Scientist: The target is a BON domain-containing protein from Pseudomonadota: MIKPFQDDESATSIGDLSVENSTSAVVISGSLEVTRDKAGLKRARALKQFADAVVEQLEADGDLPDKVATAKAPVEEVDNPFR

The starting antibody Fv, numbered sequentially along each chain, is: VH: QVHLQQSGAELLRPGTSVKMSCKASGYTFTEYIIGWTKQRPGHGLEWIGDINPEDGDTNYNEKFKGKATLTADKSSSTAYMQFSSLTSEDSAIYYCARAKKLPGPYTAFRYWGQGTSVTVSS VL: DIILTQDELSNPVTSGESVSISCRSSKSLYKEFVATRLNWFLQRPGQSPQLLIYLVYLRRSGVSDRFSGSGSGTDFTLEISRVKAEDVGVYYCQQILYLPLTFGGGTKLEIK

Predicted starting complex, target first:
Amino acid sequence: MIKPFQDDESATSIGDLSVENSTSAVVISGSLEVTRDKAGLKRARALKQFADAVVEQLEADGDLPDKVATAKAPVEEVDNPFR
Amino acid sequence: QVHLQQSGAELLRPGTSVKMSCKASGYTFTEYIIGWTKQRPGHGLEWIGDINPEDGDTNYNEKFKGKATLTADKSSSTAYMQFSSLTSEDSAIYYCARAKKLPGPYTAFRYWGQGTSVTVSS
Amino acid sequence: DIILTQDELSNPVTSGESVSISCRSSKSLYKEFVATRLNWFLQRPGQSPQLLIYLVYLRRSGVSDRFSGSGSGTDFTLEISRVKAEDVGVYYCQQILYLPLTFGGGTKLEIK
């Protein structure tokens, strides 16, 4: 089980979805097929457990900054309904 | 304490072959791939290929197919690279390095051996 | 094969100055739903390459915050602030998104 933000080398997968840990970010790549069957339920539970762990770590950080201290080149901004 | 210890320097004749080793310690050998990289003076770094020690699956740079053979021995936690039909262009430093192959992507090569110097001279 | 082009630095750098090292890719390293897999290494004289930055901008644990990475698509930059004698060596970018995995030609950093 990956512990979000607690090392910078652990990595795992949920189906075809790749998860890479860093002390400053968790990087999630690819896609995940969640079929409407028992295998899909298992994948959905793994995704939920991972997301909950990420949120728990971020909420527990008493010094969470507005912006992480790494330089990332801006991409052309697009409308994002999740913002 | 992840460590990759490579075999010693080699001085070889053209037309011969060489087998160099990369002994891994401080982690579970079968959980990570071992990649191999060639460095000639003035030519930078070239990826040769990699091997998954768990099942022996390999990926080769097309330039090195038929030239390099990658193997791994789980019982000794050692990866090997063999070069055949040596020429002076094979004179280089060869590095092994550890990464993970996820569905789709490679992770970065974080741990490197110290390098094996190969000199091919007539 | 993806060619990564790194420019030479025109002059040795004065200790304490900042330097930018460029890496240009012959093919965009943008891929939908995939983090851009562009890494930076330092090779000090007589040593193995060491990973500094991965996925464009993530610093490896233990790497000084004087190092930062940026870029997207085909253009990437490694920034080094307050350059020190220990920063001397050759800097390589590497892409690990497409096979074969490729490195840039290297950018030598010297201090005058």

Colleague: All structures and binding outcomes here are computed rather than measured.

Scientist: Briefly, what does asparagine in place of light Phe33 do to binding?

Colleague: It has no real predicted effect, so the parent sequence stays. This CDR-L1 position hydrogen-bonds to target Gly30 backbone to backbone, which either residue can do. Phenylalanine's packing against Gly30 goes, as does light Arg37's hydrogen bond to target Ser29, apparently at little cost.

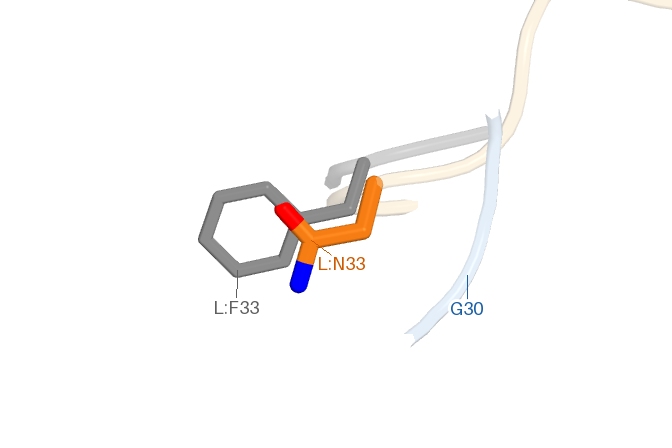
Asparagine replaces light Phe33 near target Gly30, with the old binder overlaid on the new pose, the old side chain gray, the new orange and the target blue. Throughout, dashed lines are the polar contacts of just the one model drawn; the description keeps to bonds found in a majority of the models.

Scientist: Does the design with isoleucine in place of light Ser61 bind more tightly than the parent sequence?

Colleague: No, predicted binding is essentially unchanged, and serine stays. Isoleucine preserves this CDR-L2 position's backbone hydrogen bond and packing with target Asp8 and reaches target Thr23, while light Tyr57 picks up target Ala71. The added contact brings no clear benefit here.

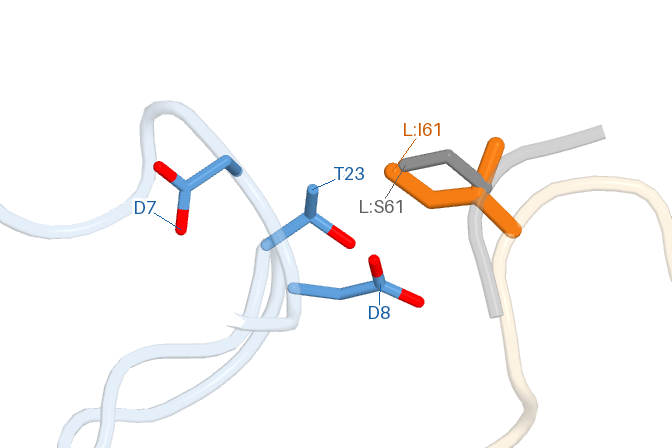
Isoleucine replaces light Ser61 beside target Asp7, Asp8 and Thr23.

Scientist: I'm deciding whether to order asparagine in place of light Phe33 with tryptophan in place of light Tyr54. Better or worse?

Colleague: Better; predicted binding improves, and both changes enter the parent sequence. The framework tyrosine hydrogen-bonds to target Asp8's backbone, whereas tryptophan's broader ring lies against target Asp8, Glu20, Asn21 and Ser22. Light Asn33 keeps the contacts with target Gly30. Since asparagine alone makes little difference, tryptophan's wider coverage is the likely cause.

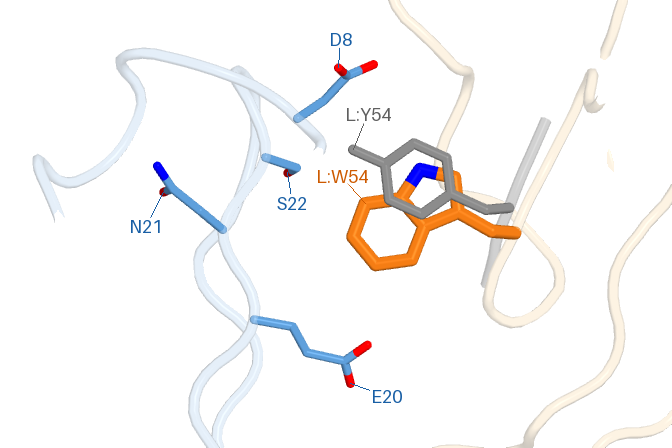
Tryptophan replaces light Tyr54 beside target Asp8, Glu20, Asn21 and Ser22.

Scientist: What's the binding verdict on phenylalanine in place of light Leu55?

Colleague: Unfavorable: weaker predicted binding, so leucine stays. Phenylalanine still meets target Val27 and adds Glu20, but light Asn33 loses its packing against target Gly30, and light Ala35 its backbone hydrogen bond to target Ser29. The bulkier ring may displace neighboring CDR-L1.

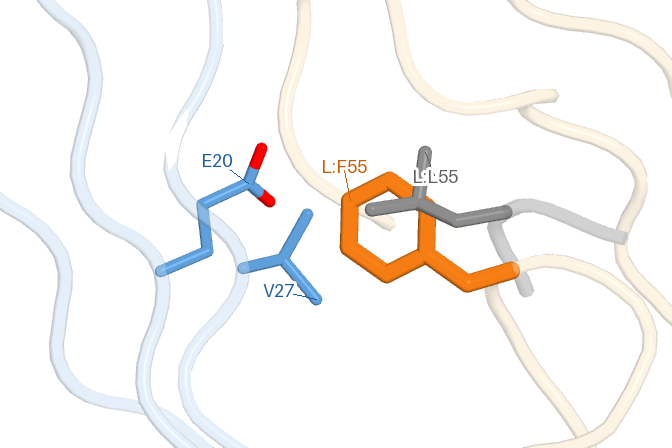
Phenylalanine replaces light Leu55 near target Glu20 and Val27.

Scientist: Does valine in place of heavy Leu102, with proline in place of light Arg37, leave binding unchanged?

Colleague: No, modelled binding goes down, and neither is kept. In CDR-H3, the shorter valine retains target Ala11, Thr12 and Ser18 but misses Glu20. Uncharged proline cannot reproduce arginine's salt bridge to that same glutamate. Heavy Pro103's backbone hydrogen bond to target Ser18 also disappears. Either change could be responsible.

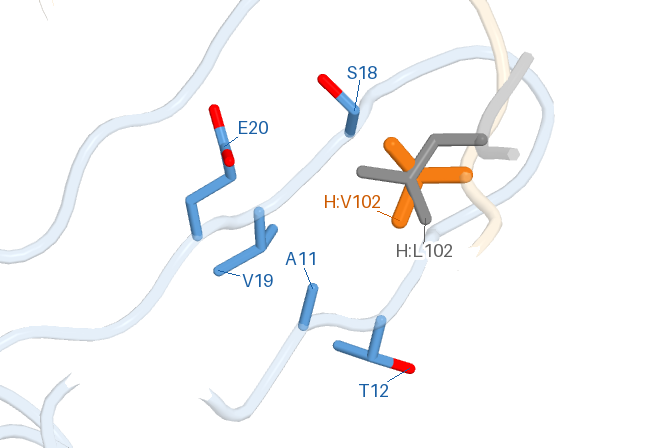
Valine replaces heavy Leu102 near target Ala11, Thr12, Ser18 and Glu20.

Scientist: If we introduce valine in place of light Leu58, should we expect improvement?

Colleague: No, expect a decline, so leucine remains. It only grazes target Ser22, Ser24, Ala25 and Val27, and valine falls short of Ala25 and Val27. Light Ser61 gains packing against target Asp8, but light Trp54 loses it. Heavy Leu102's contact with target Glu20 and light Ala35's bond to target Ser29 also go. Leucine's reach may help seat the interface.

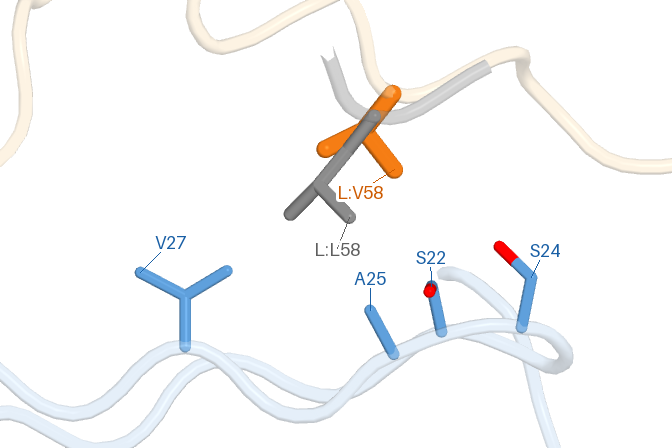
Valine replaces light Leu58 near target Ser22, Ser24, Ala25 and Val27.

Scientist: Briefly, how does tyrosine in place of light Arg60 affect binding?

Colleague: No real effect is predicted, and the parent sequence stands. Tyrosine rests against target Asp8, which arginine merely brushes, but light Trp54 loses its contact there. The gain and loss may cancel.

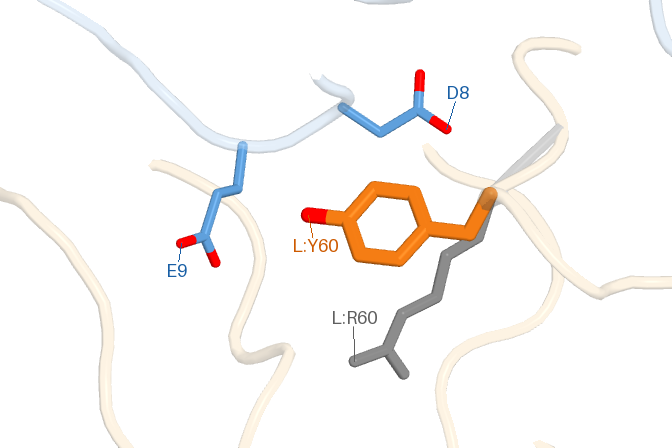
Tyrosine replaces light Arg60 near target Asp8 and Glu9.

Scientist: With leucine in place of heavy Pro103 and arginine in place of light Ser61, does the design bind more tightly?

Colleague: No; computed binding is weaker, and both are dropped. Proline sits against target Ser13 and Asp16, its backbone hydrogen-bonding to Ser18. Leucine loses that bond and only skims the surface. Arginine keeps the backbone bond to target Asp8 but lacks serine's additional hydrogen bond, and forms no salt bridge despite the opposite charges. Heavy Leu102 and light Trp54 also lose some packing. The changes' separate effects are unknown.

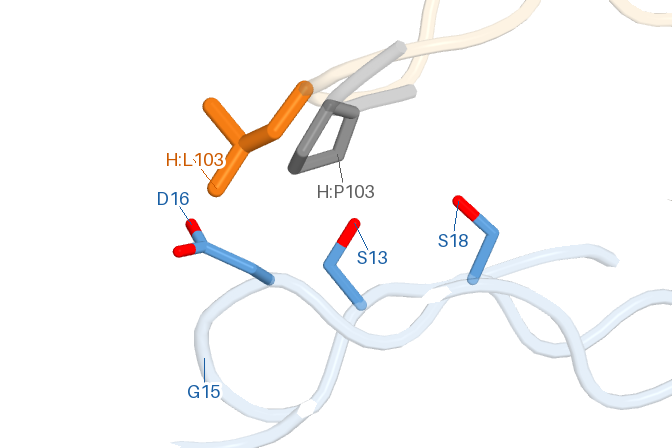
Leucine replaces heavy Pro103 near target Ser13, Gly15, Asp16 and Ser18.

Scientist: Suppose I order tyrosine in place of light Trp54 with serine in place of light Tyr57. Is that better or worse?

Colleague: Worse; predicted binding drops, so the parent sequence stays. Tyrosine recovers the hydrogen bond to target Asp8's backbone but gives up tryptophan's broad packing. Little serine makes no lasting contact where light Tyr57 leans on target Lys72, and heavy Pro103 loses target Asp16. Reduced aromatic surface at either position could explain it.

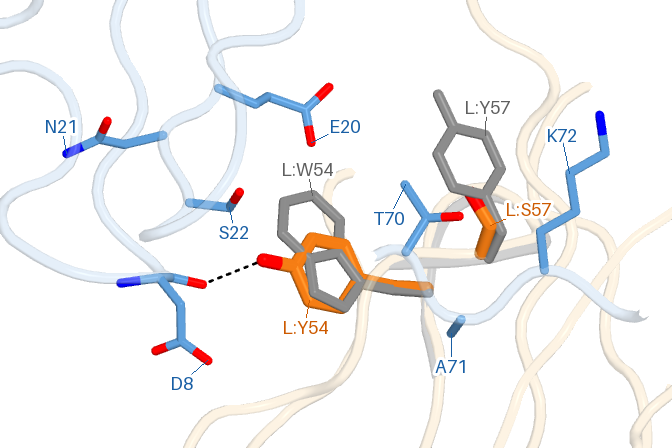
Tyrosine replaces light Trp54 and serine replaces light Tyr57, with target Asp8, Glu20, Ser22 and Lys72 shown.

Scientist: What's the verdict on isoleucine in place of light Ser61 in the current parent sequence?

Colleague: Favorable: stronger predicted binding, and it is carried forward. Isoleucine gives up serine's side-chain hydrogen bond to target Asp8, keeps the backbone one, and fits against target Asp7, Asp8 and Thr23. The same change is neutral in the starting sequence, so its value seems to depend on context, perhaps on light Trp54, which also meets target Asp8.

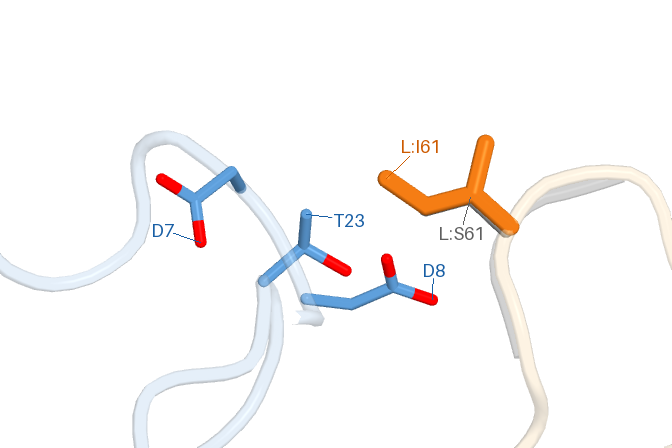
Isoleucine replaces light Ser61 near target Asp7, Asp8 and Thr23.

Scientist: Does phenylalanine in place of heavy Pro105 leave binding unchanged?

Colleague: Yes, essentially unchanged in the prediction, so it isn't adopted. Phenylalanine keeps proline's contact with target Ser18 and extends to Ser29. That may be offset by heavy Leu102 leaving target Glu20 and heavy Pro103 losing its bond to target Ser18.

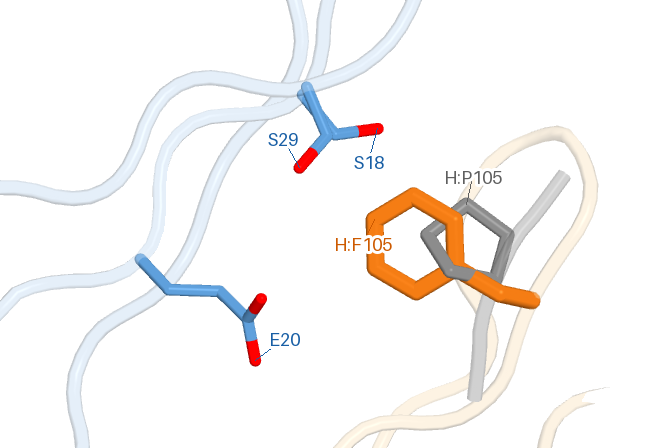
Phenylalanine replaces heavy Pro105 near target Ser18, Glu20 and Ser29.

Scientist: If we introduce arginine in place of heavy Pro103 and serine in place of heavy Thr107, should the binder improve?

Colleague: No, expect a decline; neither is retained. Arginine preserves the contacts with target Ser13 and Ser18 but loses Asp16. Serine, lacking threonine's methyl group, trades packing against target Glu20 for a hydrogen bond. Lost packing or a looser loop could matter, but neither change is isolated.

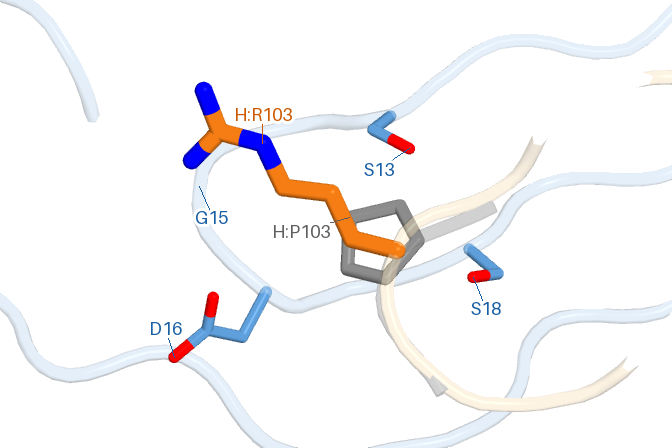
Arginine replaces heavy Pro103 near target Ser13, Gly15, Asp16 and Ser18.

Scientist: Briefly, what does valine in place of heavy Pro105 do to binding?

Colleague: It improves predicted binding and joins the parent sequence. The contacts don't explain why. Proline rests on target Ser18, while valine only brushes Ser18 and Ser29. Heavy Leu102 also loses target Ala11 and Glu20, and light Arg37 loses a hydrogen bond to target Ser29.

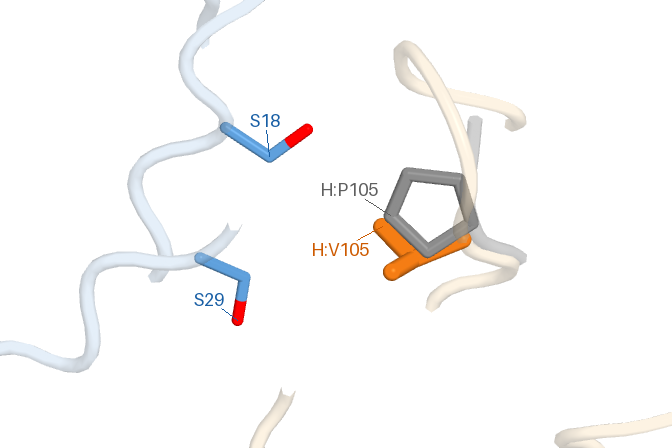
Valine replaces heavy Pro105 near target Ser18 and Ser29.

Scientist: Does the design with phenylalanine back in place of light Asn33 bind more tightly?

Colleague: No, modelled binding is essentially unchanged, so asparagine stays. Both residues touch target Gly30 and make the same backbone hydrogen bond, suggesting that the backbone matters most here. Light Tyr57 loses target Ala71 without evident penalty.

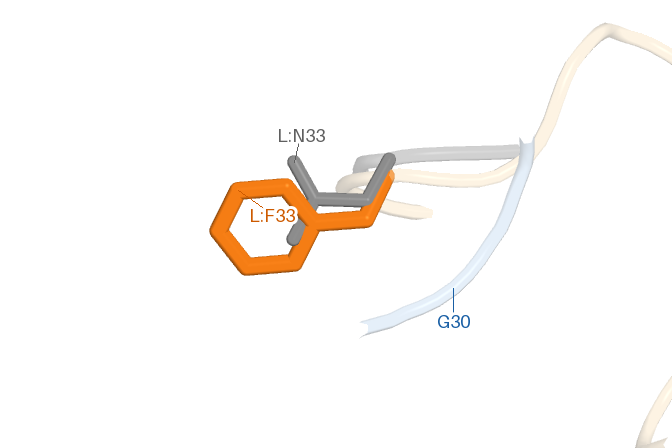
Phenylalanine replaces light Asn33 beside target Gly30.

Scientist: I'm considering ordering asparagine in place of light Ala35 with histidine in place of light Arg37. Better or worse?

Colleague: Worse; predicted binding drops, and both are set aside. Asparagine touches target Val27 but loses alanine's backbone hydrogen bond to target Ser29. Histidine, shorter than arginine and mostly neutral, hardly reaches target Glu20, so the salt bridge goes. Either loss could account for the decline.

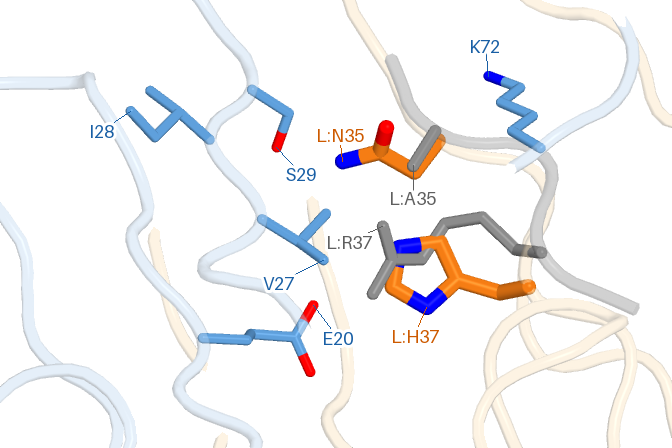
Asparagine replaces light Ala35 and histidine replaces light Arg37 near target Glu20, Val27 and Ser29.

Scientist: What's the binding verdict on asparagine in place of heavy Pro103?

Colleague: Unfavorable: weaker computed binding, so proline stays. Asparagine hydrogen-bonds to the backbone of target Gly15 and Asp16 and still touches Asp16, while heavy Leu102 regains target Ala11. However, proline's packing against target Ser13 and backbone bond to Ser18 vanish. Its rigid ring probably holds a loop shape that matters more than the new hydrogen bonds.

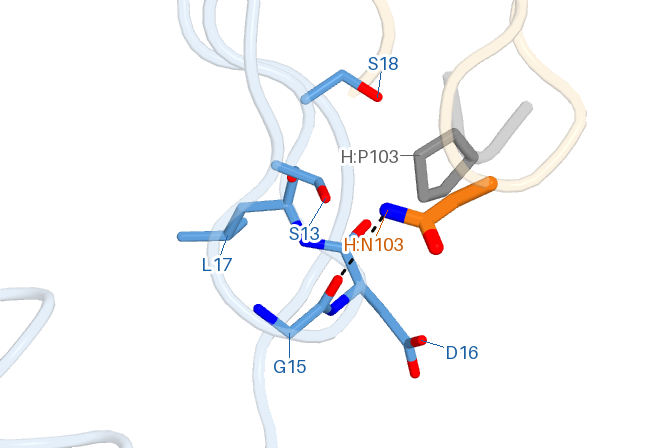
Asparagine replaces heavy Pro103 near target Ser13, Gly15, Asp16 and Ser18.

Scientist: Which design is best overall?

Colleague: The one with heavy Val105 and light Asn33, Trp54 and Ile61. Its interface is confidently modelled, and it is predicted to bind far better than the start: VH: QVHLQQSGAELLRPGTSVKMSCKASGYTFTEYIIGWTKQRPGHGLEWIGDINPEDGDTNYNEKFKGKATLTADKSSSTAYMQFSSLTSEDSAIYYCARAKKLPGVYTAFRYWGQGTSVTVSS VL: DIILTQDELSNPVTSGESVSISCRSSKSLYKENVATRLNWFLQRPGQSPQLLIWLVYLRRIGVSDRFSGSGSGTDFTLEISRVKAEDVGVYYCQQILYLPLTFGGGTKLEIK

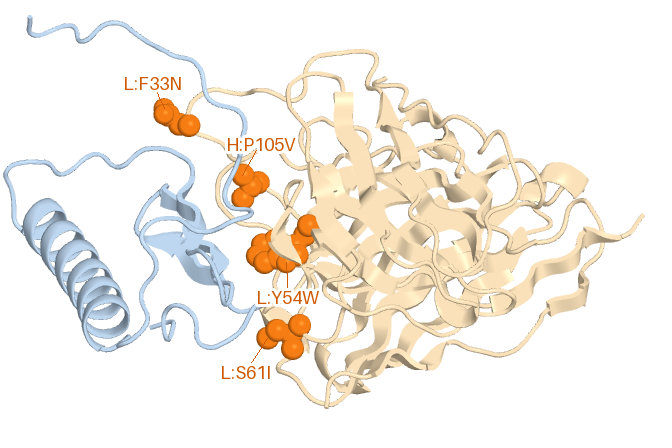
The final complex shows the target in pale blue, the binder in pale orange and the changed side chains as orange spheres.

Scientist: What does this target want from a binder?

Colleague: The predictions favor broad packing around target Asp8 and Glu20 through Thr23, supplied by a large aromatic at light 54 together with isoleucine at light 61. They favor proline at heavy 103, valine at heavy 105 and leucines at light 55 and 58. Light 33 accepts asparagine or phenylalanine.

The best model also pairs light Arg37 with target Glu20 and heavy Arg98 with target Glu9. It uses packing from heavy Leu102, heavy Thr107 and light Tyr57, and hydrogen bonds from light Ala35 and heavy Lys100, Arg110 and Tyr111, though none of these is tested alone.

The predictions discourage replacing heavy Pro103, enlarging light Leu55 or shortening light Leu58. Less certainly, since it is only altered alongside other changes, they argue against giving up light Arg37's salt bridge.